An arginine, long and positively charged, stands on a helix of the target, a bacterial DUF3467 domain-containing protein. The site it belongs to combines that helix with a neighboring β-strand, and the binder is an 81-residue minibinder.

Target sequence: MNAANQDATNPQAGKPQGANPQDQNIKVVFQDEVSKVGAYANAVSVHINANEVVLDFGYSVPNTKDPHEIMITSRVNMNHRSAEQFLSVLQNSLLDFRNKLKEAQAQMQAQQANGDANAKAA

Starting binder sequence: SMSREEILEEMAEELDDLSERAREEGDEELFDEALDVAADFLREMIEIARDGDDGDDDDDEYATLTVDFDLYGPHAEYRRR

Modelled complex:
Amino acid sequence: MNAANQDATNPQAGKPQGANPQDQNIKVVFQDEVSKVGAYANAVSVHINANEVVLDFGYSVPNTKDPHEIMITSRVNMNHRSAEQFLSVLQNSLLDFRNKLKEAQAQMQAQQANGDANAKAA
Amino acid sequence: SMSREEILEEMAEELDDLSERAREEGDEELFDEALDVAADFLREMIEIARDGDDGDDDDDEYATLTVDFDLYGPHAEYRRR
């Protein structure tokens, strides 16, 4: 008697309820244990052609010849759009970090000023 | 008005000046400013590549940004083949 009341109007096929980019639905996995090993880089060379952006990461090698040498250890290829998004994410993340440092410094200075004011009042 | 190549060359010169002064003076604010210029240089390079060619050159034409954080600071070059 109740079978006719089953109405499948709810379109719940994918992952719809976590569409907020910040809700942690993104899972980061590594291809294997070797892929977990990072490469140190203190230098980068960026090459841009008509199809893609190439990021060459490595380290600077001091020498007396012109120009100086960079030893490349990792190469990443991106299309132009992905590279623009990467640049924006990186720049915004570094700006956020610098702002957090300024806030922490201001908090430490305010705590020190309050301590000094309390000592004078005492 | 300046061409896009002239803008890139001016940015590269500004970057070199900021990097040298930051290194000589130990000034983190100048270094931060140099990094902002480097980011702007990279954006301009990508825009030039996306708009196609400005000189009808081959696909081998490209631009290069090199950043060396320990020895010389950010340094940029625009290179035509």

Every structure and outcome described here is a computational prediction, and nothing has been measured.

In the starting model, the binder's first strand pairs with the target's strand: binder Ala63, Leu65, Val67 and Phe69 make backbone hydrogen bonds with target Ile48, Val46, Val44 and Asn42. The binder's second helix lies against both that strand and the target helix, where binder Asp32 and Asp36 form salt bridges with the arginine, Arg98. In each round, a script alters the best design so far, called the parent, and the variant is compared with it.

Round 1 makes the replacement p.Glu5Ala in the binder's first helix, where the glutamate has no lasting contact with the target. The variant ranks about the same, and the parent stays. Its placement on the target is uncertain, so no structural lesson can be drawn.

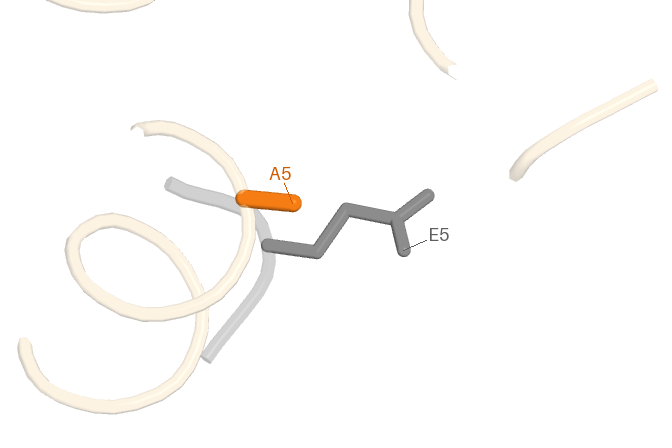
The site of p.Glu5Ala, with the old side chain gray and the new one orange; target residues, blue in close-ups, are too distant to appear. These views use one predicted model apiece and draw its polar contacts as dashes; only those that persist from model to model count as bonds in the text.

Round 2 combines p.Ile7Gln with p.Ala49Met. Binder Ile7 has no regular target partner, while Ala49, in the second helix, grazes target Ile48, Asn49 and His80. The ranking hardly moves, and neither replacement is kept. The methionine rests against target Ile48 and Asn49 and the glutamine finds no partner, so added contact need not bring a net gain.

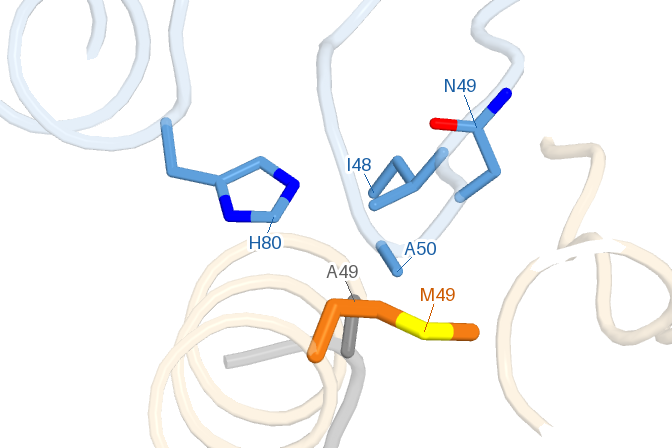
p.Ala49Met beside target Ile48, Asn49, Ala50 and His80.

Round 3 tries p.Asp57Val at a binder loop position that does not engage the target. It ranks level with the parent and is set aside. The valine also stays unengaged, and shifts elsewhere, including a new hydrogen bond from binder Arg43 to target Ser88, bring no evident advantage.

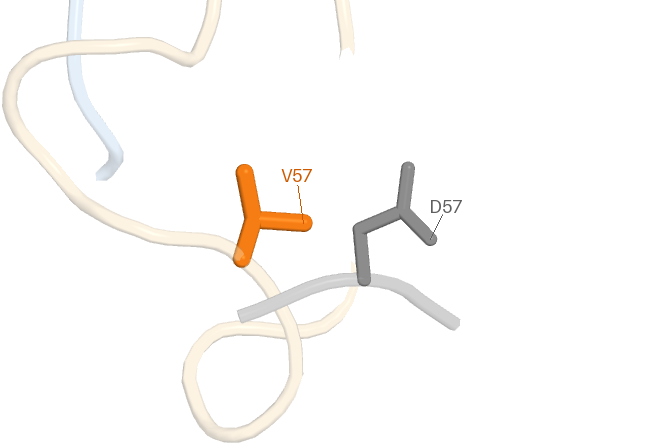
p.Asp57Val, with no target residue near enough to draw.

In round 4, p.Val67Ile alters a binder strand residue that both leans on target Val44 and hydrogen-bonds to its backbone. The rank is essentially unchanged, so the parent stands. Isoleucine preserves both interactions, as might be expected when one β-branched, strand-favoring residue replaces another.

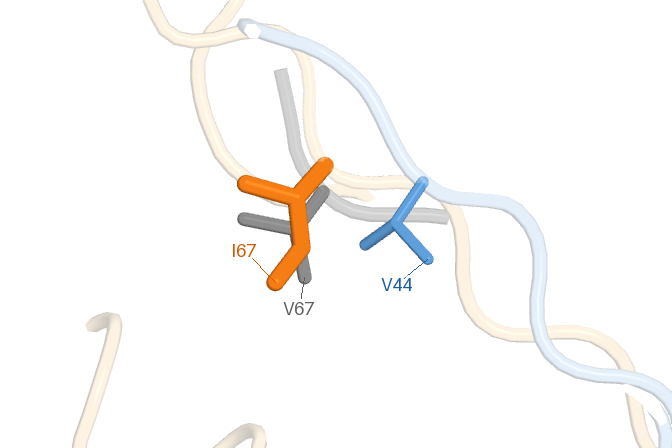
p.Val67Ile next to target Val44.

Round 5 pairs p.Leu42Asn with p.Val67Tyr. In the parent, the leucine sits against target Val46 and the valine against target Val44. This variant ranks worse and is dropped. It has no reliably predicted arrangement on the target. A polar amide in a greasy spot or a bulky ring on the strand could be responsible, but the round cannot separate them.

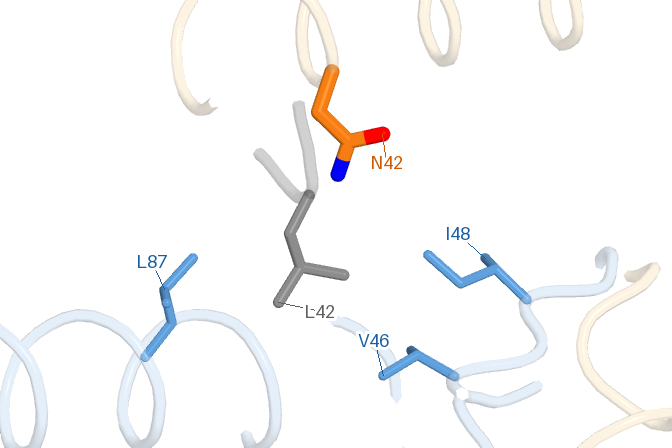
p.Leu42Asn laid onto the parent's pose, with target Val46, Ile48 and Leu87.

Round 6 brings together p.Val67Ile and p.Asp68Ile. Binder Val67 pairs with target Val44, and binder Asp68 hydrogen-bonds to target Ser60. The combination ranks better and becomes the parent. Binder Ile67 keeps the backbone bond, Ile68 settles against target His68 and Ile70, and nearby binder Thr66 gains a hydrogen bond to target Ser45, though binder Asp70 loses one to target Asn42. Since p.Val67Ile alone makes no difference, the gain probably comes from the new nonpolar contact of Ile68, possibly with help from its neighbor.

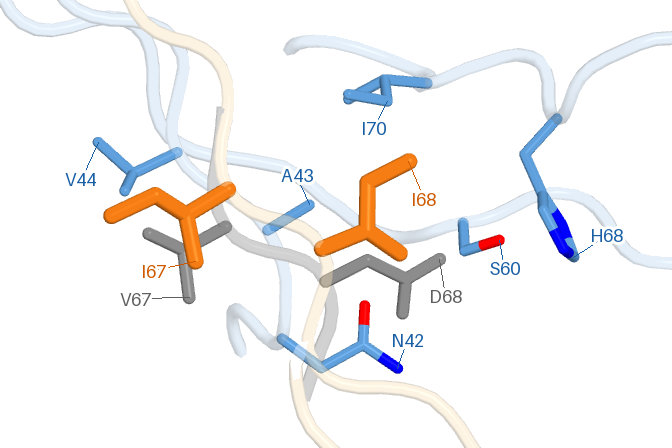
p.Val67Ile and p.Asp68Ile among target Asn42, Ala43, Val44, Ser60, His68 and Ile70.

Round 7 introduces p.Ala39Phe in the binder's second helix, where the alanine only just reaches target Leu87 and Gln91. The result ranks better, and the replacement is carried forward. The ring lies against target Leu87, Leu90, Gln91 and Leu94. It likely helps by covering a leucine-rich helix face that a methyl group is too small to shield from water.

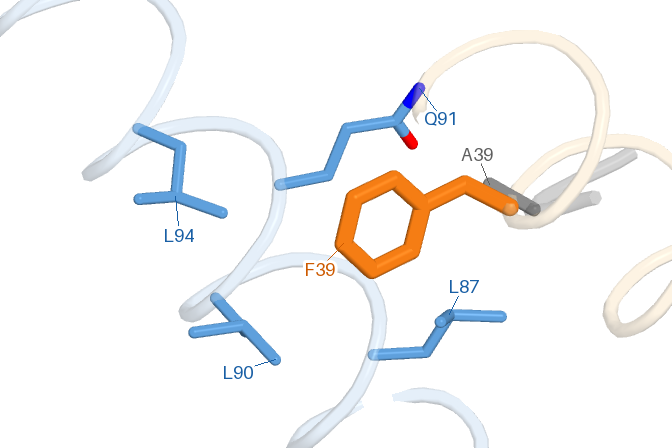
p.Ala39Phe facing target Leu87, Leu90, Gln91 and Leu94.

One helical turn along, round 8 tests p.Leu42Asp, at a leucine that now touches target Val46 and Leu87. The design ranks worse, so leucine stays. Aspartate makes only glancing contact with these residues and target Ile48, and binder Asp32 loses a backbone hydrogen bond with target Arg98. A short, charged side chain presumably fills this nonpolar space poorly and is costly to strip of water.

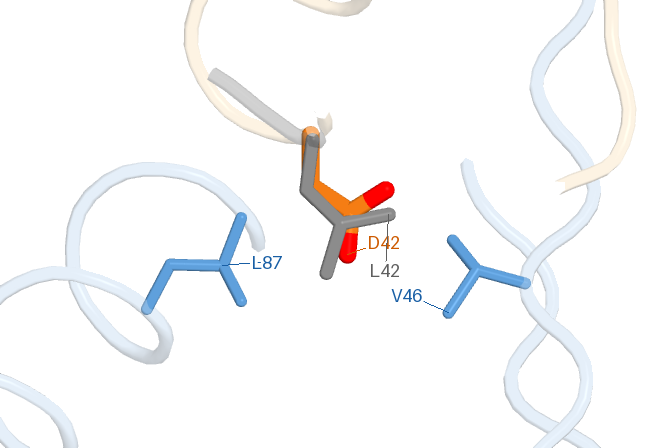
p.Leu42Asp with target Val46 and Leu87.

Round 9 applies p.Phe39Arg to the ring that covers target Leu87, Leu90, Gln91 and Leu94. It ranks far worse and is discarded. The prediction gives no dependable complex to inspect, but a charged guanidinium group is a plausible misfit among leucines.

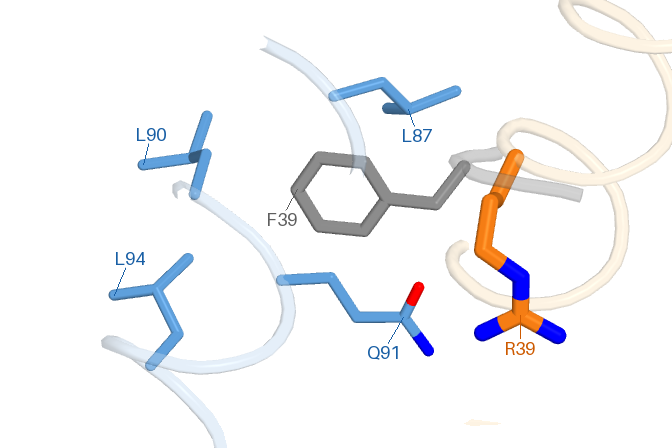
p.Phe39Arg near target Leu87, Leu90, Gln91 and Leu94.

In round 10, p.Ile46Trp replaces a binder helix residue nestled among target Ile48, Val53, His80, Ala83 and Glu84. This variant also ranks far worse, leaving the parent in place. No trustworthy placement emerges. Tryptophan is largely hydrophobic too, so the likely trouble is size and shape: the indole may not fit where the target's strand and helix meet.

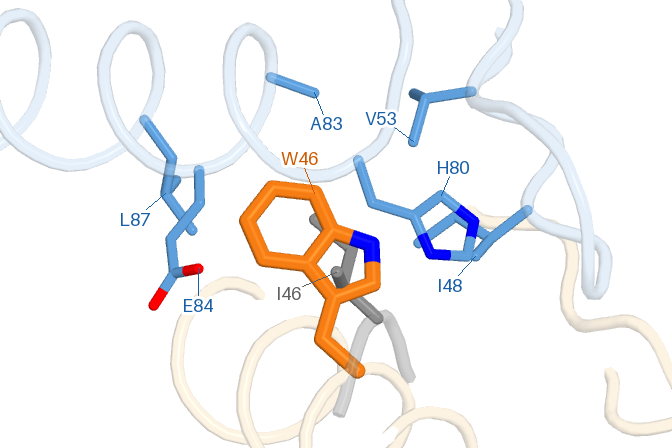
p.Ile46Trp amid target Ile48, Val53, His80, Ala83, Glu84 and Leu87.

Round 11 makes p.Phe39Met, again changing the residue on the target's leucine patch. The two designs rank about equally, and phenylalanine is retained. Methionine contacts target Leu87, Leu90 and Gln91, though not Leu94. Taken with alanine and arginine, this suggests that the position needs a sizeable nonpolar side chain, which does not have to be aromatic.

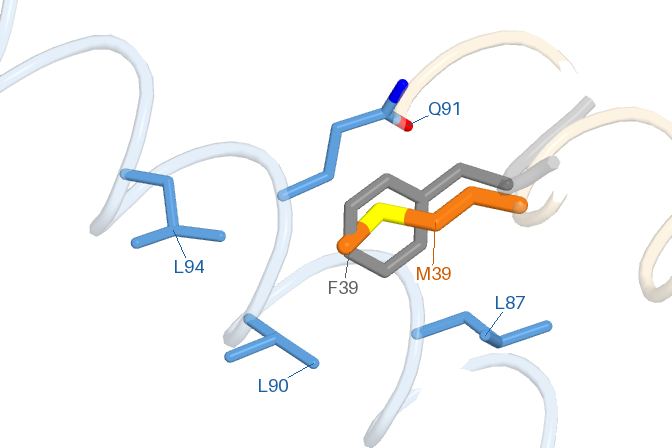
p.Phe39Met alongside target Leu87, Leu90, Gln91 and Leu94.

Round 12 tries p.Ala49Leu, where the binder's alanine brushes target Ile48, Asn49, Ala50 and His80. Ranking better, the variant takes over as parent. Leucine presses on target Ile48, which binder Ile46 now leaves, and binder Arg50 comes to rest on target His80. Fuller cover of target Ile48 may explain the gain. Methionine reaches the same residue in round 2 without benefit, so leucine's shape may matter, although that round has a different parent and a second replacement.

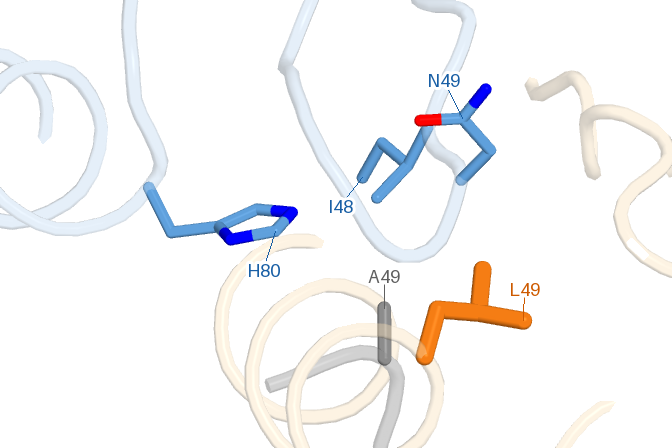
p.Ala49Leu beside target Ile48, Asn49 and His80.

Round 13 puts p.Ala63Leu into the binder's strand, at a residue whose backbone bonds to target Ile48. It ranks worse and is not kept. The backbone bond survives, but the larger side chain adds no contact of its own. Binder Ile46 regains target Ile48 while losing target Ala83, and binder Arg50 comes away from target His80, hinting that the extra bulk disturbs the seating of the helix.

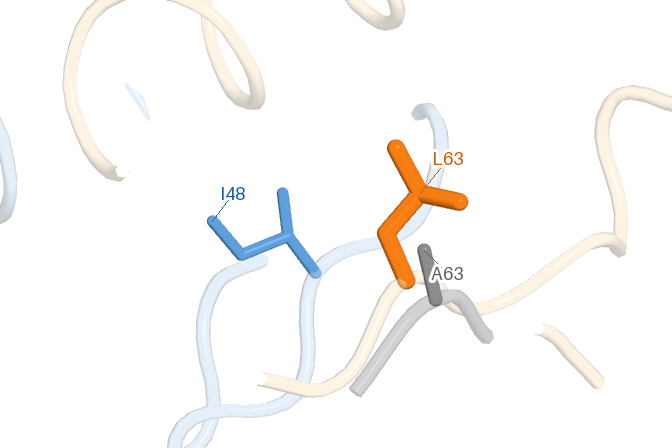
p.Ala63Leu next to target Ile48.

Round 14 joins p.Phe39Met to p.Leu42Asp, changing the binder residues that cover the leucine patch and target Val46. The pair ranks far worse and is rejected, with no credible docked arrangement. Rounds 8 and 11 point to the aspartate as the main cause, and losing the ring may make its charge harder to tolerate.

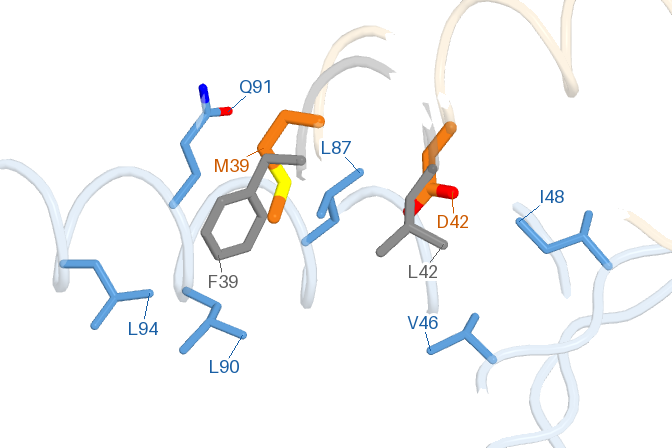
p.Phe39Met and p.Leu42Asp with target Val46, Ile48, Leu87, Leu90, Gln91 and Leu94.

In round 15, p.Glu47Arg reverses a charge on the binder's second helix, at a position with no persistent target contact. The variant ranks better and is adopted. The arginine has no persistent partner either, so the contacts do not explain this result.

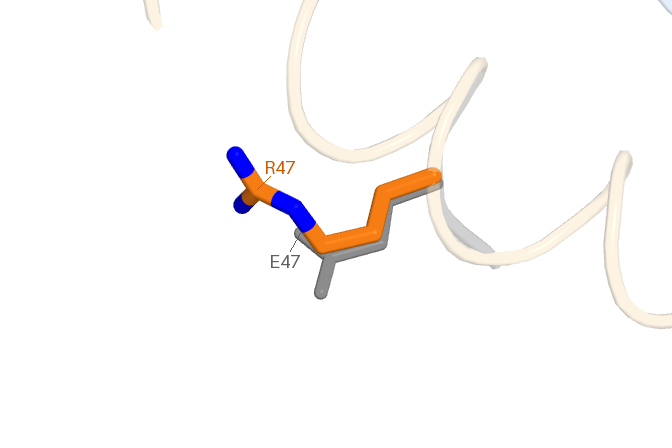
p.Glu47Arg, with no target residue within drawing range.

Round 16 combines two binder loop replacements, p.Ser3Thr and p.Tyr62Ile. The serine has no stable contact, whereas the tyrosine lies against target His47, Ile48 and Asn49 and hydrogen-bonds to target Glu52. Together they rank far worse, and the parent is unchanged. Threonine remains unengaged, isoleucine merely skims target His47 and Ile48, and binder Asp60 loses its backbone hydrogen bond with target Asn49. The contacts cast suspicion on the tyrosine's removal, though this pair alone cannot establish that.

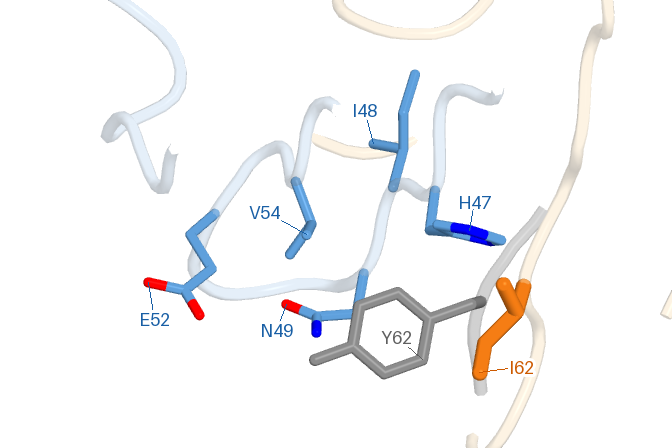
p.Tyr62Ile near target His47, Ile48, Asn49, Glu52 and Val54.

Round 17 makes p.Tyr62Ile by itself, at the same ring that spans target His47 to Asn49 and bonds to Glu52. It too ranks far worse, so this replacement is enough to do the damage, and tyrosine stays. Isoleucine scarcely reaches target Ile48 and Asn49, and the bond from binder Asp60 is lost again. A new salt bridge between binder Arg47 and target Glu84 does not compensate. The tyrosine's flat ring and hydroxyl probably anchor the loop in a way that a short, branched hydrocarbon cannot.

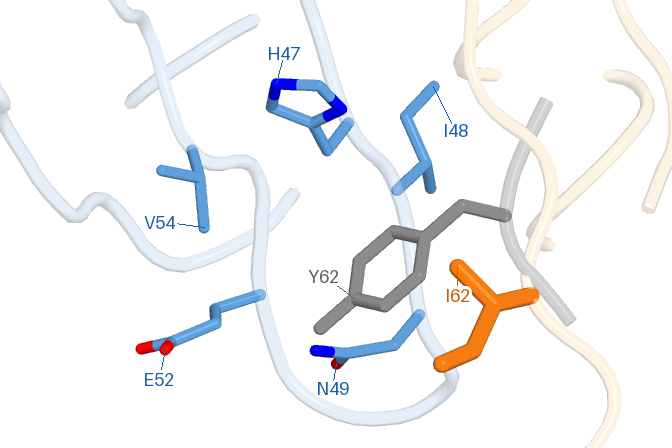
p.Tyr62Ile alone, with target His47, Ile48, Asn49, Glu52 and Val54.

The best design overall is the one from round 15, which carries p.Ala39Phe, p.Glu47Arg, p.Ala49Leu, p.Val67Ile and p.Asp68Ile. It ranks far better than the starting design, and its interface is predicted with confidence.

Final binder sequence: SMSREEILEEMAEELDDLSERAREEGDEELFDEALDVAFDFLREMIRILRDGDDGDDDDDEYATLTIIFDLYGPHAEYRRR

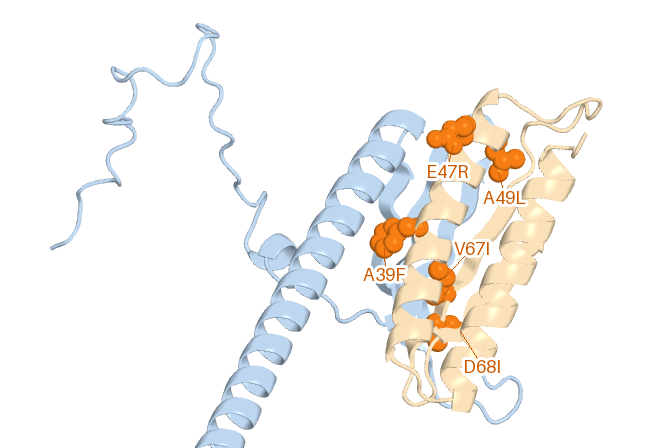
The whole final complex, with the target pale blue, the binder pale orange and the side chains that differ from the start as orange spheres.

Against this target, the predictions favor a binder that pairs a strand with target Asn42 to Ile48 and lays a helix over the adjoining nonpolar surface. Along the binder's strand, they favor a small residue at 63, valine or isoleucine at 67, and a nonpolar side chain at 68 facing target His68 and Ile70. Just before the strand, they favor keeping Tyr62, with its hydrogen bond to target Glu52.

On the binder's helix, the predicted preferences are phenylalanine or methionine at 39, leucine at 42 and 49, and isoleucine at 46. Arginine is preferred to glutamate at 47 for reasons unknown. Salt bridges from binder Asp32 and Asp36 to target Arg98, and from binder Arg50 to target Glu84, flank this core, although no round tests them. What the predictions disfavor is charge at binder 39 or 42, extra bulk at 46 or 63, and trading the tyrosine at 62 for a smaller aliphatic residue.